Client: An aspartate on the last helix of my target, a bacterial thioredoxin family protein, meets both chains of my antibody Fv.

The target is: MKFVELKSQEMLEELKKEGKYLLYFKTSTCNVCDVMQEKIKEKFEDIDLSMGLVQIETMPALRGQYLVFSGPTLLVFDGEKEIHRESRFIELDRLERVLDLWLS

The starting Fv is: VH: QVQLQQSGPGLVKPSQTLSLTCGISGDSVSNTRVAWNWLRQSPSRGLEWLGRTYYRSRWRNDYAVSMKSRITINPDTSRNQFSLQLNSVTPEDTAVYYCARLLLSSKTYYPLGMDVWGRGTLVTVSS VL: QSVLTQPPSASGTPGQRVTISCSGSSSKFEDETINWYQQVPGKPPKLLIYYNNKRASGVSDRFSGSKSGTSASLAISGLQSEDEADYYCEAVGGSSTPGVFGGGTKLTVL

The two are predicted to dock like this:
Amino acid sequence: MKFVELKSQEMLEELKKEGKYLLYFKTSTCNVCDVMQEKIKEKFEDIDLSMGLVQIETMPALRGQYLVFSGPTLLVFDGEKEIHRESRFIELDRLERVLDLWLS
Amino acid sequence: QVQLQQSGPGLVKPSQTLSLTCGISGDSVSNTRVAWNWLRQSPSRGLEWLGRTYYRSRWRNDYAVSMKSRITINPDTSRNQFSLQLNSVTPEDTAVYYCARLLLSSKTYYPLGMDVWGRGTLVTVSS
Amino acid sequence: QSVLTQPPSASGTPGQRVTISCSGSSSKFEDETINWYQQVPGKPPKLLIYYNNKRASGVSDRFSGSKSGTSASLAISGLQSEDEADYYCEAVGGSSTPGVFGGGTKLTVL
């Protein structure tokens, strides 16, 4: 899985052109977010997908746009459609199964 | 057709190392679409998964939490086989041991099911 | 880890339909996939069903699997004498989670 730090709207629009992608919302002071991000990186190392990393403080408008109320929040997109969402306590085994069913 | 051929001693003394080998015909131990597993079966514990080895960009291992301190599973690409070593055995390790091929999904390598099994090797741990 | 509970035995007569249950004790069961294996005495397990309801290659369509909530089932239709075996469910939680097996169900064909 390729991780992309989103620092601008233009970078988000480039990520969206992939058609299938994830977003991961975090705050700058969230240690749980950083631990979970590392777990995602290790578990999904070999999967051909991109995840946009959104630090809410640098792109605060996206919190409202995607209805993100807590960190961490992980979203899965198929085009414009949000097909999966997990917040706070991300279940990696559930995510793996969701991704496998979706990409099969 | 894929076949798995098990070999190794059927009697091991307590505190010694249990060593088994699984030969592969009709497939490669390096096949990235599968994983190579060891399991065991006993009346008291039923069917237990022990661990696996597989190649995905590099050689990887997964071990059962209960076994992590004692188990090693190694591939041997030159002989097209993989091995089990279980250290410090006790009579509770007496079981029929199986090797098995696990199918993985094509996109996420999600574990599907063990579609090919060895015939089993009874290993008795006794003085 | 899920603990999988199976009935210790089941029975039926030739031609009947029999179901074997597999119940998970943990909330993680909803996120796991269920496989089913047949084991004839003296032989290794044989994969019947994987990914809850997909038949393995060469397995008769008399075998089917389903999963809902905290329970999964193997159904055997048109029961035959050769179906007399032990049946195991396995829960698979992903690439980093070890598979867990049920205790097995001994099926007798009367």

Consultant: That is Asp100, numbering sequentially along each chain. It hydrogen bonds to Ser105 and Thr108 of the heavy chain (HC) and Tyr51 of the light chain (LC). HC arginines pair with the target's acidic loop at Glu45 and Asp46, while LC loops reach its Lys43, Asp93, Arg94, Glu96 and Arg97. Every structure and binding effect here is predicted by computation, not measured.

Client: What do HC S57A and LC G94N do in the opening round?

Consultant: Predicted affinity falls. HC Ala57 loses the serine's faint contact with target Asp46, and LC Asn94 only brushes target Asp93. Nearby, HC Arg58 loses its salt bridge to target Glu45, and LC Ser95 its hydrogen bonds to target Glu96. Replacing a flexible glycine may unsettle CDR-L3.

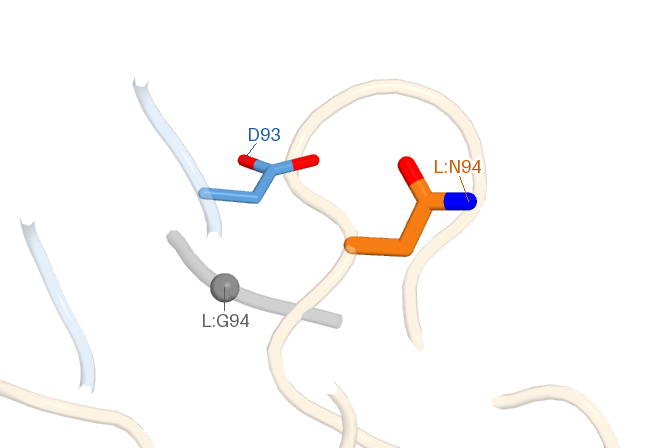
LC G94N beside target Asp93, with the old binder laid onto the new pose, the old side chain gray, the new one orange and target residues blue. Only one of the repeated predictions is pictured each time, with dashes for its possible hydrogen bonds; the description keeps to bonds found in a majority of the models.

Client: And HC R58K with LC G94H?

Consultant: This is expected to be a weaker binder. LC His94 rests against target Asp93, and both it and LC Ser95 make backbone hydrogen bonds there. However, CDR-L3 lets go of target Glu96 and Lys43, and HC Lys58 drops the Glu45 salt bridge. The trade appears unfavorable, so the starting design remains the parent sequence.

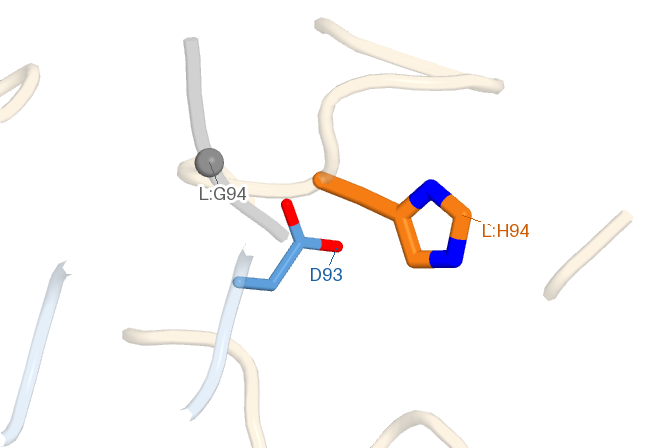
LC G94H beside target Asp93, with the old binder laid onto the new pose.

Client: How about HC R60K with LC E30A and E32Q?

Consultant: Predicted affinity rises, and this becomes the parent sequence. HC Lys60 keeps the arginine's salt bridges to target Glu45 and Asp46. The two CDR-L1 glutamates only grazed target Arg97, and removing their charge might help against a largely acidic site. The contacts don't explain the gain, though, and LC Ser95 even loses a hydrogen bond to target Glu96.

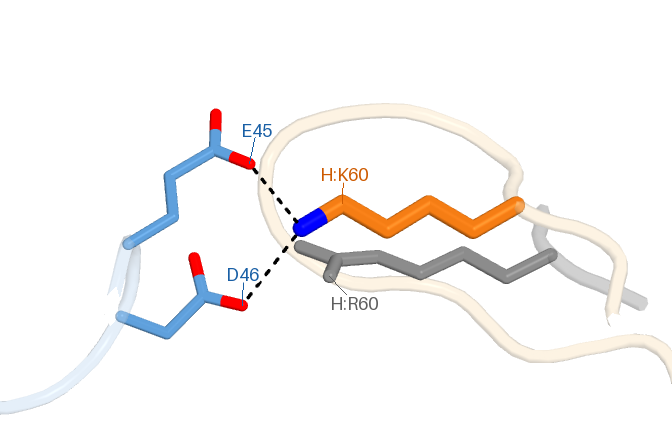
HC R60K with target Glu45 and Asp46.

Client: What happens with HC R58K and S105R?

Consultant: The model expects a stronger binder, so both changes are carried forward. In CDR-H3, the serine's hydrogen bond to target Asp100 becomes a salt bridge, and the long arginine lies against target Asp100 and Ser104. That plausibly outweighs HC Lys58 giving up target Glu45 and some lost CDR-H3 packing on target Leu99 and Leu103, although neither change is tested alone.

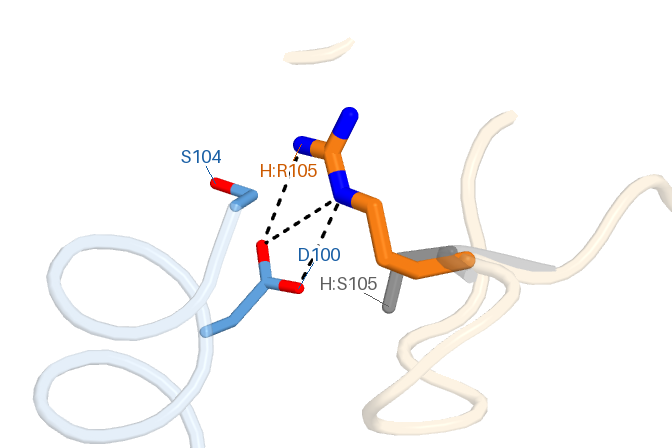
HC S105R with target Asp100 and Ser104.

Client: Suppose the next round has HC R105G with LC T33W and T97L.

Consultant: Predicted affinity falls sharply, and the complex can't be modelled with confidence. Glycine removes the side chain that pairs with target Asp100, leucine cannot replace LC Thr97's hydrogen bond to target Asp93, and tryptophan adds bulk near target Arg97. Any of these could contribute.

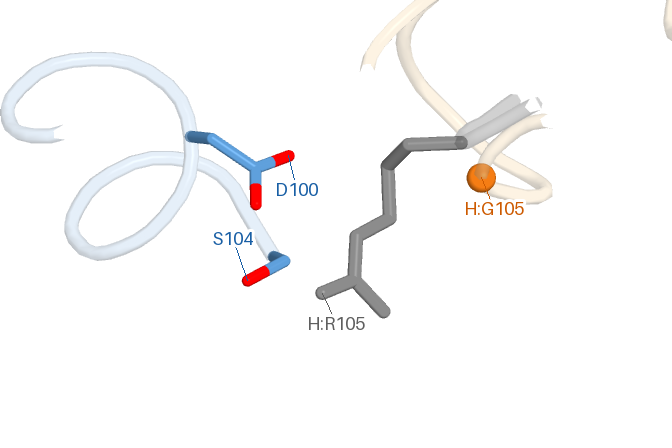
HC R105G with target Asp100 and Ser104, the variant laid onto the parent sequence's pose.

Client: What about LC A30E and G93R?

Consultant: Predicted affinity rises, giving a new parent sequence. The restored LC Glu30 keeps the alanine's backbone hydrogen bond to target Arg97, and LC Arg93 only skims target Asp93. The gains appear at neighbors: LC Gln32 and Thr33 engage target Arg97, and LC Ser95 regains its hydrogen bond to target Glu96. The changes may help indirectly, through loop shape or overall charge.

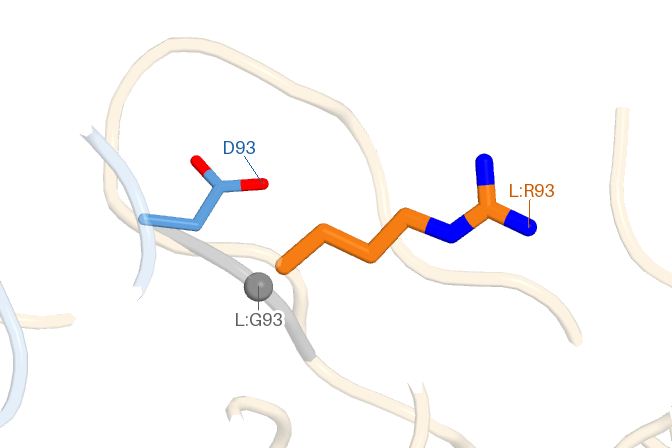
LC G93R beside target Asp93.

Client: How do HC T108A and LC S96P fare?

Consultant: A much weaker binder is expected. HC Thr108 does two jobs, hydrogen bonding to target Asp100 while nestling against target Ile47 and Leu103; alanine keeps only packing on Asp100. LC Pro96 has no hydroxyl for target Lys43, and neighboring LC Ser95 loses its bonds to target Glu96. Both changes remove interactions that probably matter.

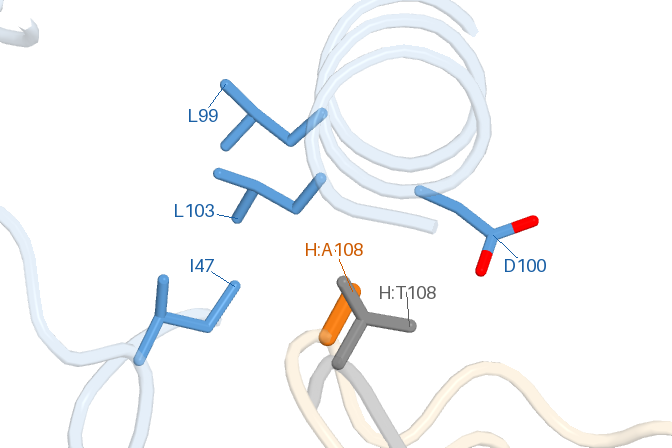
HC T108A among target Ile47, Leu99, Asp100 and Leu103.

Client: And HC Y109A with LC T33P?

Consultant: Predicted affinity drops steeply. Alanine takes away the ring that covers target Asp46. LC Pro33 still sits against target Arg97, but LC Asp31 loses its salt bridge to target Arg94 and LC Gln32 its backbone bond to Arg97, perhaps because proline distorts CDR-L1. New hydrogen bonds from HC Ser57 and LC Thr97 apparently don't compensate.

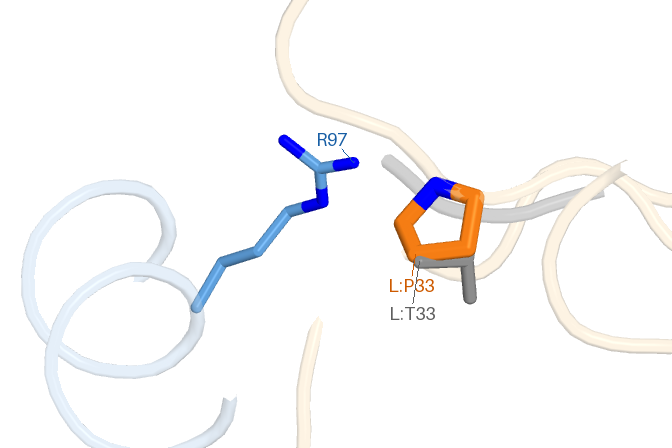
LC T33P beside target Arg97.

Client: What if the round is LC R93G and S96G?

Consultant: Predicted affinity falls. LC Gly96 gives up the hydrogen bond to target Lys43, and LC Gly93, like the arginine, makes only glancing contact. LC Gly94 gains a backbone bond to target Glu96, but the extra glycines may leave CDR-L3 too flexible.

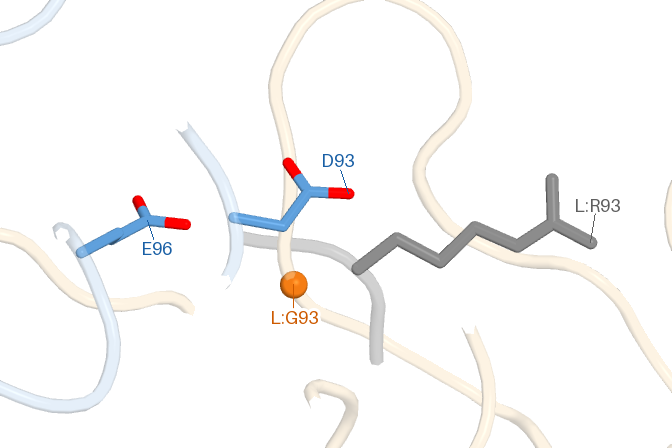
LC R93G near target Asp93 and Glu96.

Client: What comes of LC Y51W, R93Y and S95F?

Consultant: This is expected to be a far weaker binder, with no reliable pose to inspect. In the parent sequence, LC Tyr51 of CDR-L2 hydrogen bonds to target Asp100 and leans on target Leu101, while LC Ser95 bonds to target Glu96. Both lose their hydroxyls, and LC position 93 loses its charge. Lost polar bonds and crowding are both plausible causes.

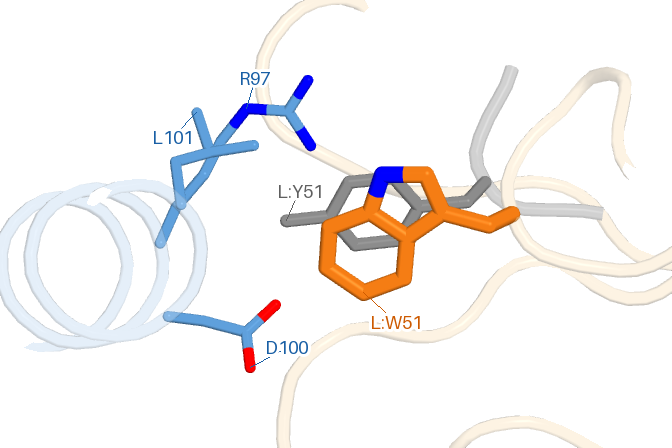
LC Y51W with target Arg97, Asp100 and Leu101.

Client: How about LC N52R with S95V?

Consultant: The fall in predicted affinity is large. LC Asn52 scarcely meets target Arg97, whereas arginine puts a like charge close to it. LC Val95 loses both the side-chain and backbone hydrogen bonds to target Glu96. Repulsion and a carboxylate deprived of its partner probably add up.

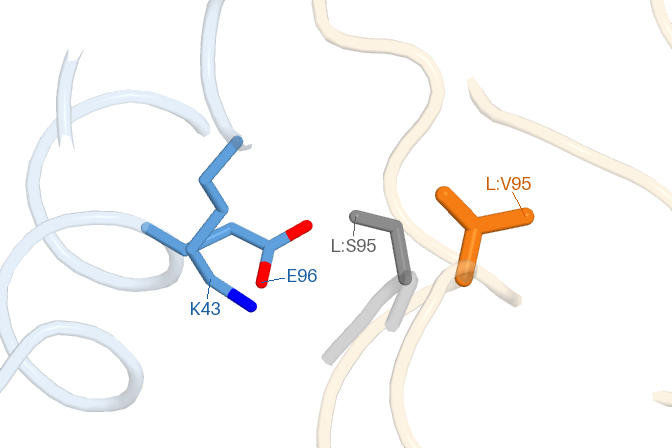
LC S95V near target Lys43 and Glu96.

Client: And LC D31F, T33I and S96Y?

Consultant: The prediction is a weaker binder. LC Phe31 spreads over target Glu91, Asp93 and Arg94 but forfeits the Arg94 salt bridge. LC Tyr96 trades a hydrogen bond to target Lys43 for packing, and LC Ile33 touches target Arg97 as threonine does. On this charged surface, added nonpolar contact seems a poor substitute for polar pairing.

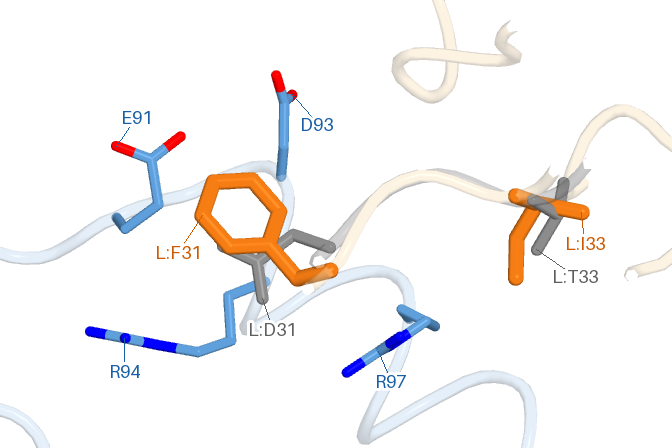
LC D31F and T33I with target Glu91, Asp93, Arg94 and Arg97.

Client: What do LC T33W and N52E do?

Consultant: Predicted affinity falls a long way. LC Glu52 does form a salt bridge with target Arg97, and LC Trp33 extends to target Leu101. But LC Tyr51 loses its hydrogen bond to target Asp100, LC Gln32 its bond to Arg97, and HC Arg105 its contact with target Ser104. The bulky indole may displace these neighbors, though the glutamate could share the blame.

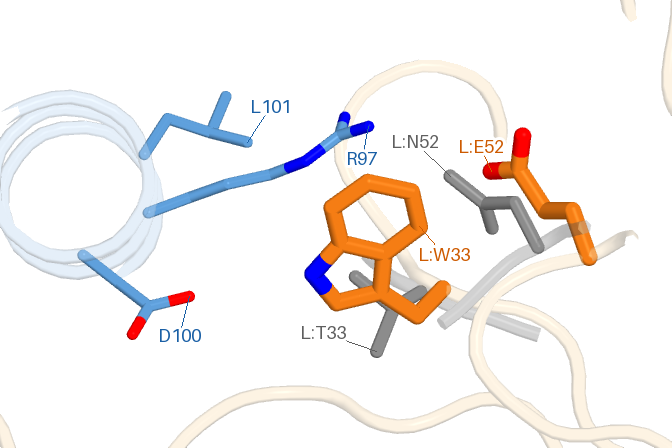
LC T33W and N52E with target Arg97, Asp100 and Leu101.

Client: What about HC R105S and S106N with LC R93G?

Consultant: The expected result is a much weaker binder. HC Ser105 offers target Asp100 just a hydrogen bond and no longer reaches target Ser104. HC position 106 stays off the target, and LC Gly93 hardly meets it. CDR-H3 recovers some leucine packing and LC Asp31 pairs with target Arg97, but apparently too little to offset losing both arginines.

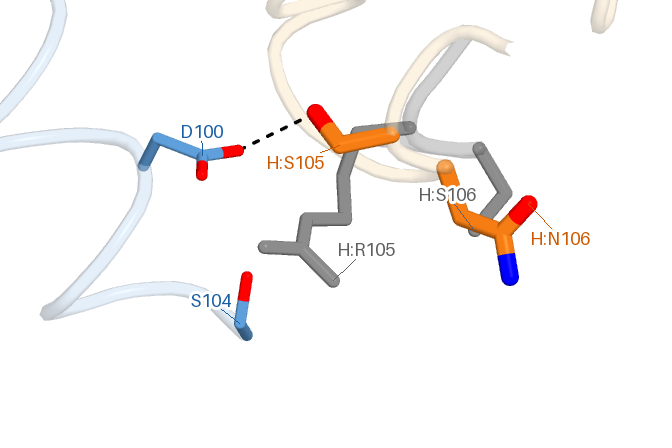
HC R105S and S106N with target Asp100 and Ser104.

Client: Which design is best overall?

Consultant: The parent sequence from round six, carrying HC R58K, R60K and S105R with LC E32Q and G93R. It is predicted to be a far stronger binder than the start, with a confidently modelled interface.

Its sequence is: VH: QVQLQQSGPGLVKPSQTLSLTCGISGDSVSNTRVAWNWLRQSPSRGLEWLGRTYYRSKWKNDYAVSMKSRITINPDTSRNQFSLQLNSVTPEDTAVYYCARLLLRSKTYYPLGMDVWGRGTLVTVSS VL: QSVLTQPPSASGTPGQRVTISCSGSSSKFEDQTINWYQQVPGKPPKLLIYYNNKRASGVSDRFSGSKSGTSASLAISGLQSEDEADYYCEAVRGSSTPGVFGGGTKLTVL

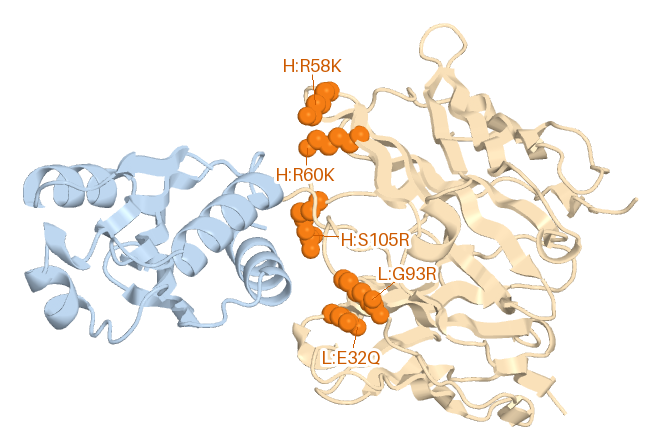
The whole final complex, with the target pale blue, the binder pale orange and the side chains that differ from the start as orange spheres.

Client: So what does this target want from a binder?

Consultant: The predictions favor surrounding target Asp100 with an arginine at HC 105, a threonine at HC 108 and a tyrosine at LC 51. They favor positive side chains at HC 56 and 60 facing the target's acidic loop, with HC Tyr109 covering Asp46 and HC Tyr110 lying along the helix.

On the LC, they favor Asp31 against target Arg94, a compact Thr33 beside target Arg97, serines at 95 and 96 for target Glu96 and Lys43, and Arg93 next to Gly94. They disfavor swapping polar partners for hydrophobic bulk, prolines at LC 33 or 96, and added positive charge near target Arg97. Since every round combines changes, each single preference remains an inference.